The target is the sporulation protein YqfC from an unclassified Anaerotignum, possibly just one domain of it.

Target sequence: MDLRRGVTEALDLPKEIMLDLPLISLTGREEITVENHKGILTYGEESIRVGTKVGTLCIRGQDLGLKQLTGDALVITGKLIAIEFLT

Starting nanobody, numbered sequentially along the chain: QVQLAESGGGLVQPGGSLRLSCSASGGTSSIITMGWYRQAPGKQRELVASILASDSSVTNYADSVKGRFTISRDNVEKRVYLEMNNLKPEDTAVYYCNARSGRTRYWGQGTQVTVSS

Modelled complex:
């Protein structure tokens, strides 16, 4: 399986896994989408923490903003610097 | 299309309290967060506090105001409040209501808060 297919297959995970795991998508360093999230724990213009089944996702950047917050998807805009799981 | 109107500013002694109010009108269904920024003379505008439009328990505060200021919102009237307690001279600034959807920002005209002995 080549790398392009590996990235595509990660976005096309089996339904059983996708129902349990966050799906994280990036558009460059400009926008991040988190699907299957457990809500926002904290947010600020330099850092946003998002609950997920597999841990707390910390998104760091500059001028971070929330473009969408629904039960299905969370969309964050801004200049993205780092993405990490804290625990 | 979103219009913001602030009220509640004024002159107060150190240690005093003020409550700022901001109402939003127009195309407000697109608003994801609301909040307060302030700008003192000669300084850059800085975030004071912000709150999610959909969940009032998710808030953010500047370190300099934590424990003294409380942001809240009225679910019915699309209104946000800033309760400011134990005010200090360094809190003197023009306070601006802000609403955001991603990269789009809306600003009120500002209300002056002056803390002076």
């Amino acid at each position: 399986m080549d790398l392009r297919r590996g990235v595509t297959e990660a976005l096309d995970l089996p339904k059983e896994i996708m129902l349990d795991l966050p799906l994280i998508s990036l558009t460059g360093r400009e926008e991040i989408t988190v699907e299957n999230h457990k809500g926002i724990l904290t947010y600020g213009e330099e850092s946003i923490r998002v609950g997920t089944k597999v841990g707390t996702l910390c998104i760091r950047g500059q001028d971070l903003g929330l473009k969408q917050l629904t039960g299905d998807a969370l969309v964050i805009t801004g200049k993205l610097i780092a993405i990490e799981f804290l625990t | 299309q979103v219009q913001l109107a602030e009220s509640g500013g004024g002159l107060v002694q150190p240690g005093g309290s003020l409550r700022l109010s901001c109402s939003a009108s127009g195309g407000t269904s697109s608003i994801i967060t609301m909040g307060w920024y302030r700008q003192a003379p000669g300084k850059q505008r800085e975030l004071v506090a912000s709150i999610l439009a959909s969940d009032s328990s998710v808030t953010n505060y500047a370190d300099s105001v934590k424990g003294r200021f409380t942001i809240s919102r009225d679910n019915v009237e699309k209104r946000v409040y800033l309760e400011m307690n134990n005010l200090k001279p360094e809190d003197t600034a023009v306070y601006y209501c802000n609403a955001r959807s991603g990269r789009t920002r809306y600003w009120g005209q500002g209300t002056q808060v002056t803390v002076s002995s």

All structures here are computer models, and the binding outcomes drawn from them are predictions rather than measurements.

## Trial 1: R100S and G102H

Making R100S and G102H together in CDR3 was predicted to destabilize the complex severely. The binder's Arg100 had formed salt bridges with the target's Glu45 and Asp63 and a hydrogen bond to its Leu64 backbone, while Gly102 had bonded backbone to backbone with the target's Leu66. The variant could not be placed reliably, and either mutation might have been responsible. The starting design remained the incumbent.

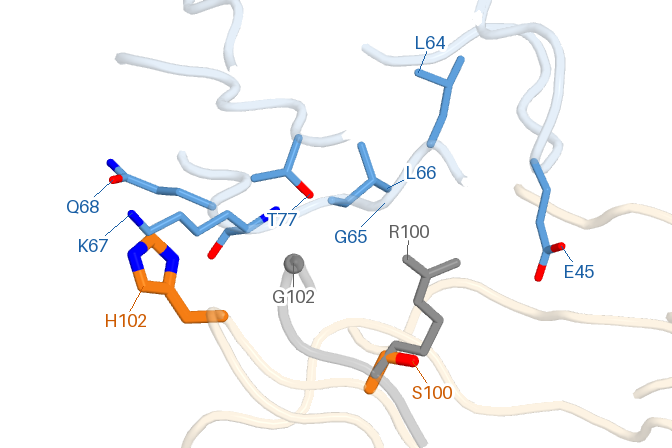
R100S and G102H overlaid on the earlier pose near the target's Glu45, Leu64 and Leu66, with old side chains gray, new ones orange and target residues blue. Each close-up shows one of several predicted models, with close polar atoms joined by dashes; the text counts only contacts that most of the models share.

## Trial 2: R100K

R100K alone gave a far poorer predicted binder and was dropped. No convincing binding mode emerged, even though the positive charge was preserved. Lysine is shorter than arginine and lacks its flat guanidinium group, so it probably could not engage the target's Glu45, Asp63 and Leu64 backbone at once.

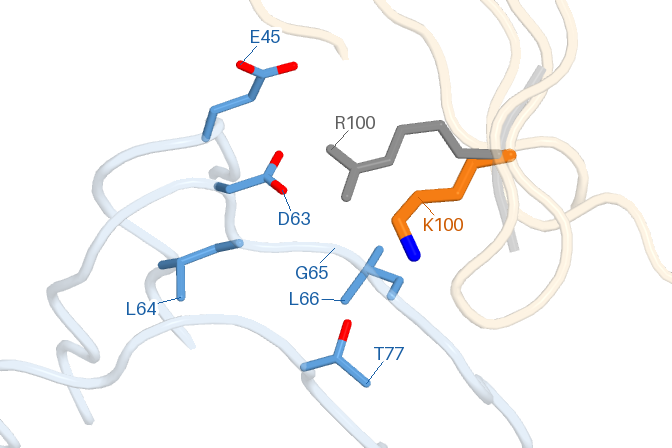
R100K overlaid on the earlier pose beside the target's Glu45, Asp63 and Leu64.

## Trial 3: I32T

The CDR1 mutation I32T was predicted to stabilize the complex and became the incumbent. Ile32 had rested against the target's Leu66, Lys67 and Gln68. Threonine touched only Leu66 but added a hydrogen bond to its backbone, suggesting that a well-placed hydroxyl was worth more than extra bulk. Elsewhere, the binder's Val58 gained contact with the target's Thr42, and Ser50 eased away from the target's Tyr43.

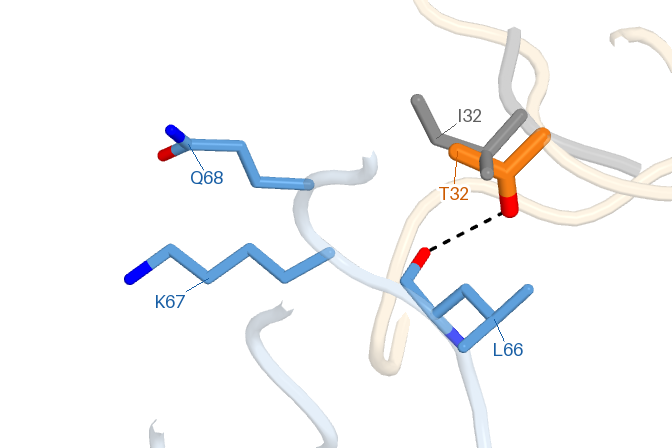
I32T beside the target's Leu66, Lys67 and Gln68.

## Trial 4: G102Q

With G102Q, predicted binding was far poorer than the incumbent's, and the mutation was discarded. Gly102 had hydrogen-bonded to the main chain of the target's Leu66, whereas the variant's position was uncertain. Such a close approach may leave no room for a side chain, or may need backbone angles that glycine adopts most easily.

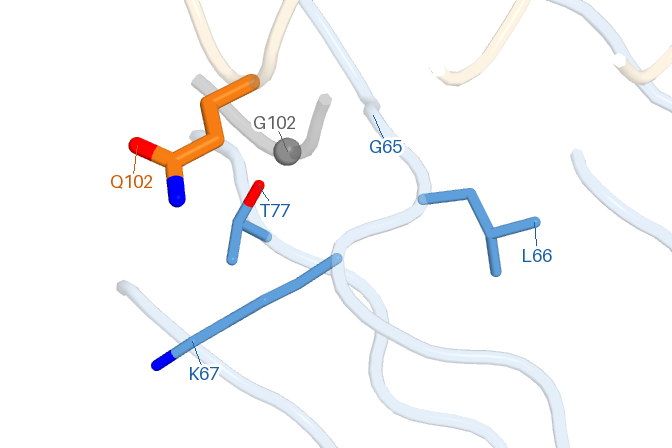
G102Q near the target's Gly65, Leu66, Lys67 and Thr77.

## Trial 5: T32S

T32S was predicted to destabilize the complex greatly, so Thr32 stayed. Serine retains the hydroxyl that could bond to the target's Leu66 backbone, yet the model found no dependable arrangement. Isoleucine and threonine are both beta-branched and both had nestled against Leu66, so the missing methyl group may have supplied packing or held the loop in shape.

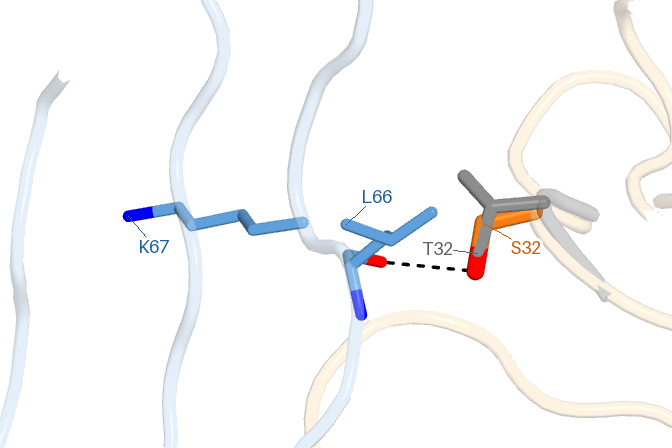
T32S next to the target's Leu66 and Lys67.

## Trial 6: R105Q

R105Q, in CDR3, produced a much poorer predicted binder and was not kept. Arg105 had shared the target's Glu45 and Asp63 with Arg100, forming salt bridges to each. Glutamine can donate hydrogen bonds but is neutral, and the lack of a trustworthy pose suggested that this acidic patch needed a positive charge from position 105 too.

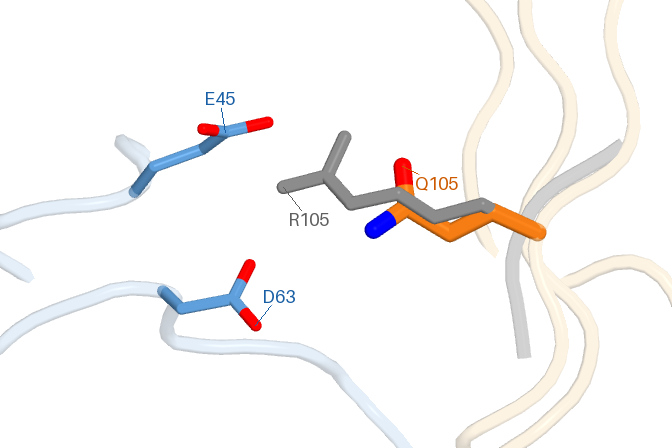
R105Q overlaid on the earlier pose near the target's Glu45 and Asp63.

## Trial 7: V58I

V58I, in CDR2, made a better predicted binder and took over as the incumbent. Where valine had touched the target's Thr42, isoleucine extended across Ile40, Leu41 and Thr42, probably burying more nonpolar surface. The binder's Leu52 also picked up the target's Leu66, although framework residue Asn60 lost its hydrogen bond to the target's Tyr43 backbone.

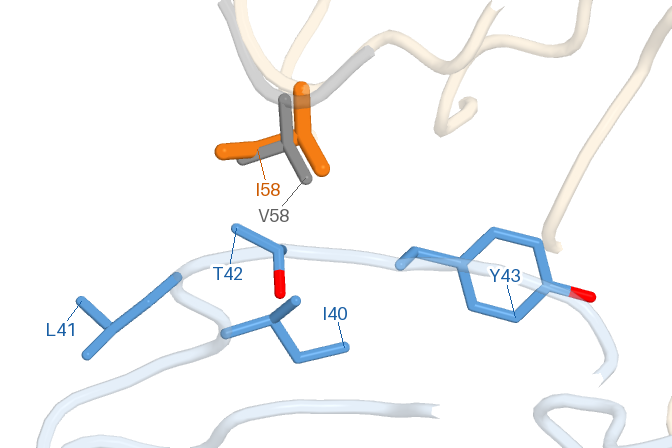
V58I alongside the target's Ile40, Leu41, Thr42 and Tyr43.

## Trial 8: S101N

The CDR3 mutation S101N was predicted to stabilize the complex further and was carried forward. Serine had only grazed the target's Leu66, but the longer asparagine hydrogen-bonded to the backbone of Lys67. The binder's Arg103 also regained its packing and hydrogen bond with the target's Gly78, so the new anchor may have helped seat the whole loop.

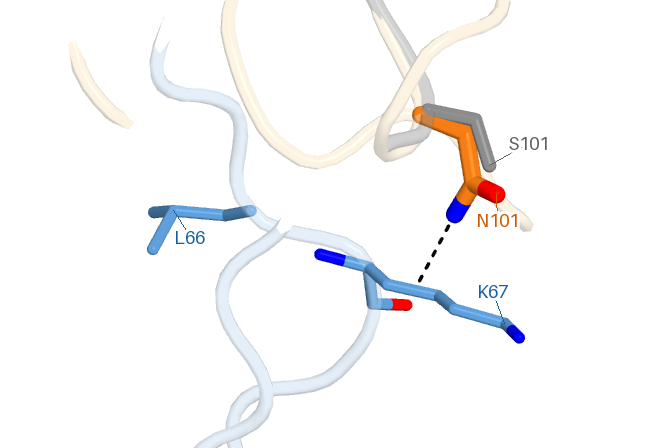
S101N beside the target's Leu66 and Lys67.

## Trial 9: R100N

A far poorer predicted binder resulted from R100N, leaving the incumbent in place. Arg100 had been bridging the target's Glu45 and Asp63 while bonding to the backbones of Asp63 and Leu64. The variant had no credible pose, presumably because asparagine offers neither the reach nor the charge for that network.

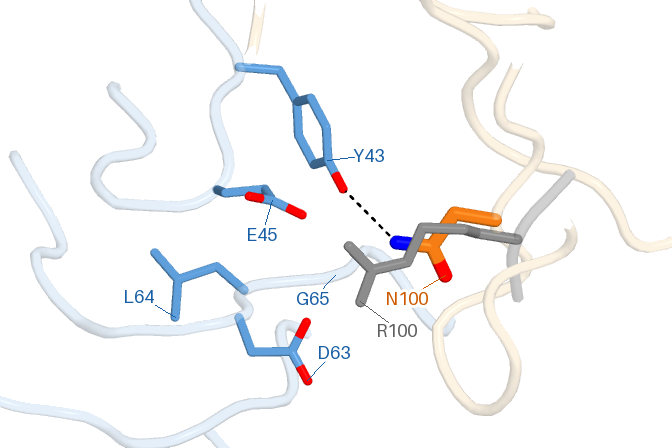
R100N near the target's Glu45, Asp63 and Leu64.

## Trial 10: I58F

I58F was predicted to destabilize the complex, and Ile58 was retained. In the incumbent, isoleucine lay against the target's Leu41 and Thr42. Phenylalanine contacted Ile40 and Leu41 instead, while the binder's Leu52 lost its own contact with Ile40. The rigid ring seemed to fit this surface less well than a branched aliphatic chain and may have crowded its neighbor.

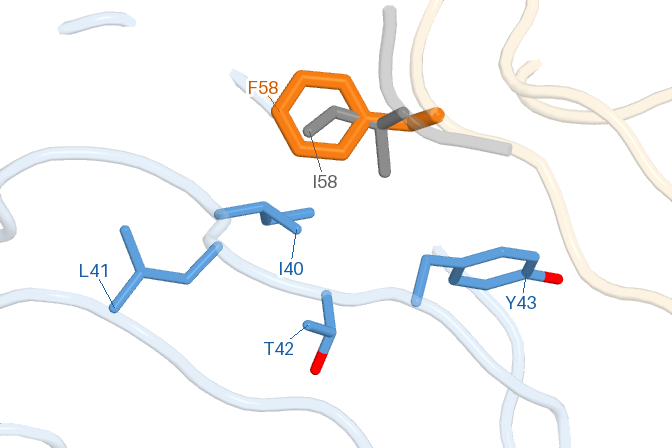
I58F against the target's Ile40, Leu41, Thr42 and Tyr43.

## Trial 11: L52Y and R105T

Combining L52Y in CDR2 with R105T gave a much poorer predicted binder, and neither was adopted. Leu52 had sat among the target's Ile40, Tyr43 and Leu66, and Arg105 had paired with Glu45 and Asp63. The variant could not be positioned with confidence. Given R105Q, the lost charge might have been enough, so this trial said little about tyrosine at position 52.

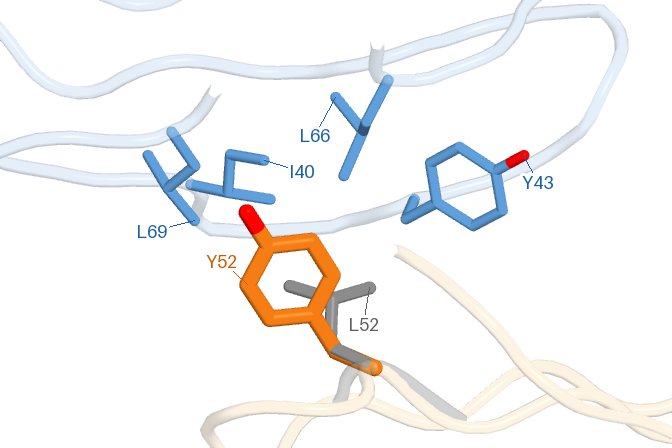
L52Y overlaid on the earlier pose among the target's Ile40, Tyr43, Leu66 and Leu69.

## Trial 12: R105K

R105K left the predicted stability of the complex essentially unchanged, and the incumbent kept its arginine. Lysine held the salt bridge to the target's Asp63 while giving up the one to Glu45. Set against the neutral replacements, this suggested that position 105 mainly needed a positive charge, whereas position 100 needed arginine itself.

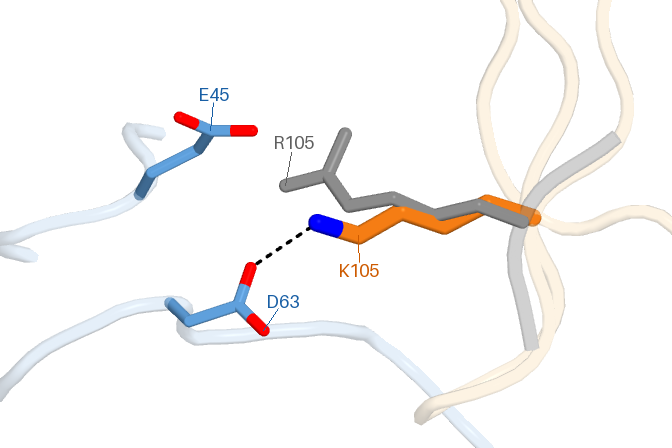
R105K beside the target's Glu45 and Asp63.

## Trial 13: N101P and R103E

Together, the CDR3 mutations N101P and R103E were predicted to destabilize the complex sharply and were rejected. Proline lost Asn101's hydrogen bond to the target's Lys67 backbone and merely brushed Leu66. Arg103 had formed a salt bridge with the target's Glu30, bonded to the Glu30 and Gly78 backbones, and leaned on Thr77 and Gly78. Glutamate kept only the Thr77 contact. Repulsion from Glu30 and a stiffened loop were both plausible causes, but they could not be separated.

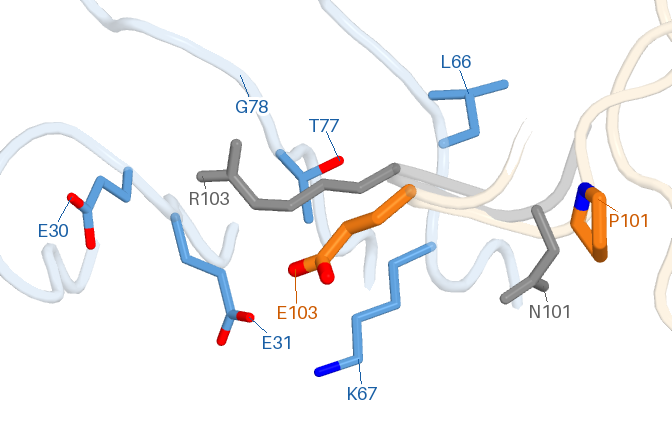
N101P and R103E near the target's Glu30, Leu66, Lys67, Thr77 and Gly78.

## Trial 14: G102D

The G102D variant was a far poorer predicted binder, so Gly102 remained. As with glutamine and the earlier pair containing histidine, no reliable pose was found. Since neutral and acidic side chains fared alike, the likelier cause was disruption of the close backbone pairing with the target's Leu66 rather than charge.

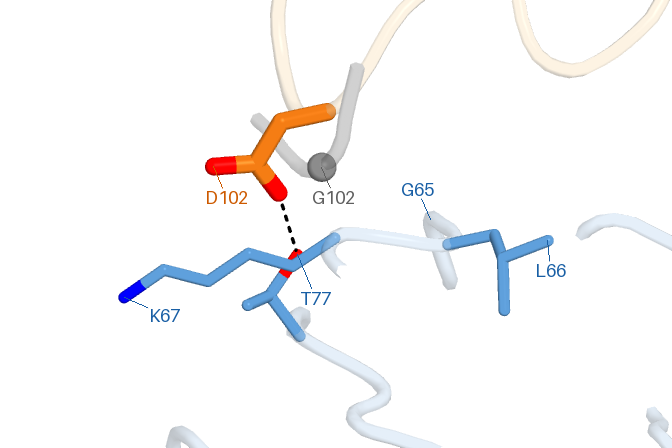
G102D near the target's Gly65, Leu66, Lys67 and Thr77.

## Trial 15: S50W

S50W, in CDR2, was predicted to destabilize the complex heavily and was set aside. Ser50 had hardly reached the target's Tyr43, while tryptophan pressed against Tyr43 and Gly44, and Asn60 recovered its bond to the Tyr43 backbone. However, the binder's Leu52 lost Tyr43, Ile58 lost Thr42, and Arg100 lost its bond to the Asp63 backbone. The large indole probably acted as a wedge, gaining contacts at its neighbors' expense.

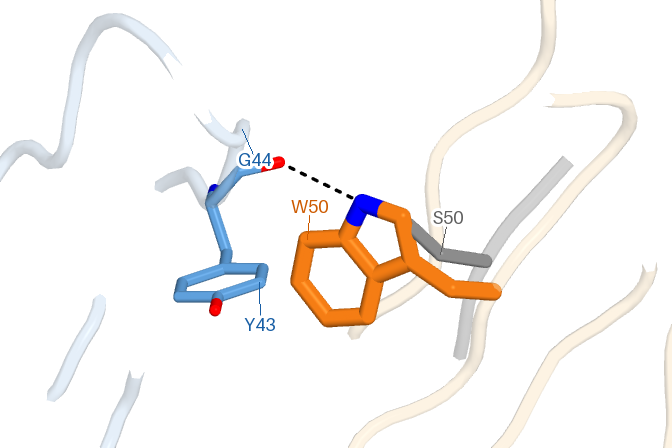
S50W against the target's Tyr43 and Gly44.

## Trial 16: T33V and L52I

T33V in CDR1 plus L52I in CDR2 yielded a better predicted binder, which became the incumbent. Valine preserved Thr33's contact with the target's Tyr43 and added Leu66. Ile52 touched only Tyr43, where leucine had also reached Ile40 and Leu66. Replacing a hydroxyl with a methyl group may have suited this hydrophobic patch, but neither mutation was tested alone, and the contacts did not clearly explain the gain.

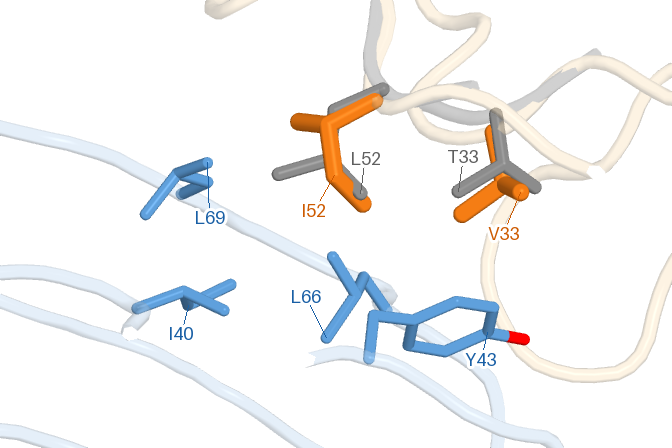
T33V and L52I among the target's Ile40, Tyr43, Leu66 and Leu69.

## Trial 17: S54A

The CDR2 mutation S54A made no appreciable difference to predicted binding and was not carried forward. Serine and alanine each just skimmed the target's Leu69, so the hydroxyl apparently contributed little. Elsewhere, the binder's Ile52 gained contact with the target's Leu66, and Tyr37 lost its packing against the target's Glu45.

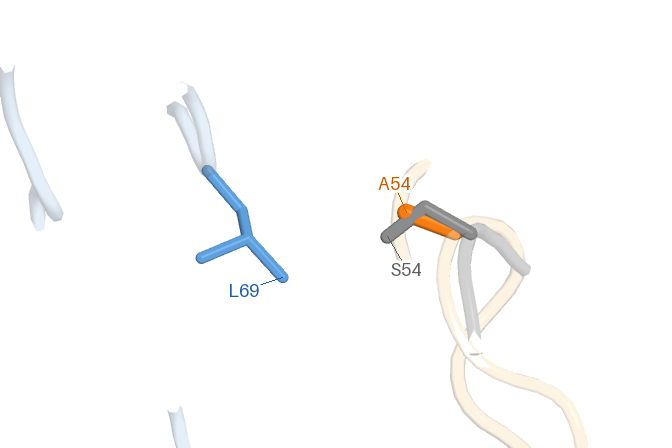
S54A near the target's Leu69.

## Trial 18: R100Y

R100Y was predicted to destabilize the complex markedly, and the incumbent stood. Arg100's salt bridges to the target's Glu45 and Asp63 disappeared, along with its hydrogen bonds to Tyr43 and the Asp63 and Leu64 backbones. Tyrosine instead lay against Gly65 and Leu66 and bonded to Thr77. The binder's Thr32 and Ile52 gained some packing, but Ile58 lost Thr42, Gly102 lost its bond to Leu66, and Arg103 lost its bond to the Glu30 backbone. The ring apparently unsettled CDR3 without replacing arginine's polar network.

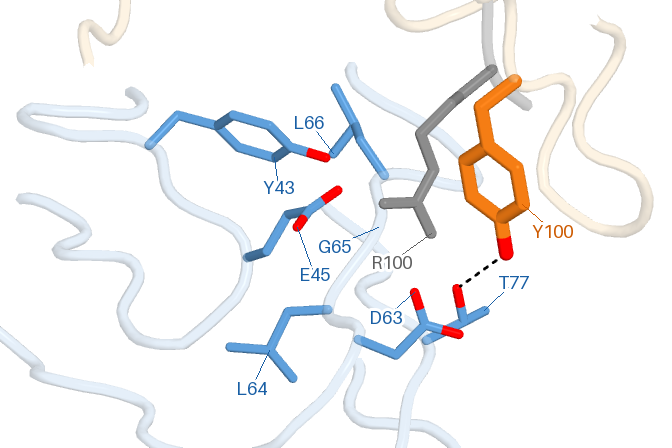
R100Y among the target's Tyr43, Glu45, Asp63, Gly65, Leu66 and Thr77.

## The final design and what the target favors

The best design came from trial 16 and carried I32T, T33V, L52I, V58I and S101N. It was a far better predicted binder than the start, with a confidently modeled interface.

Final sequence: QVQLAESGGGLVQPGGSLRLSCSASGGTSSITVMGWYRQAPGKQRELVASIIASDSSITNYADSVKGRFTISRDNVEKRVYLEMNNLKPEDTAVYYCNARNGRTRYWGQGTQVTVSS

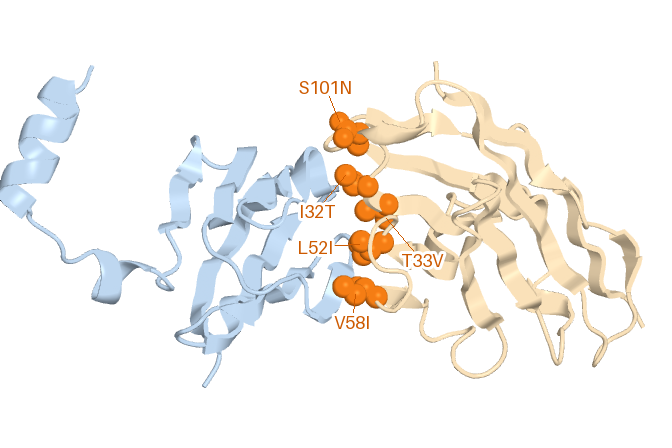
The whole final complex, with the target pale blue, the binder pale orange and the side chains that differ from the start as orange spheres.

The predictions favored positive charge facing the target's Glu45 and Asp63: specifically arginine at binder position 100, and arginine or lysine at 105. Framework Tyr37 also hydrogen-bonded to Glu45. Arg103 complemented the target's Glu30, although its contribution was never isolated.

Along the exposed backbone of the target's Leu66 and Lys67, the models preferred threonine at binder position 32, glycine at 102 and asparagine at 101, each making a hydrogen bond. The surface formed by the target's Ile40, Thr42, Tyr43 and Leu66 suited moderate, branched aliphatic side chains, namely Ile58 and the jointly introduced Val33 and Ile52. Position 54 accepted serine or alanine equally.

The predictions argued against replacing Arg100, neutralizing position 105, adding a side chain at 102, trimming Thr32 to serine, combining Pro101 with Glu103, or placing bulky aromatics at 50 or 58.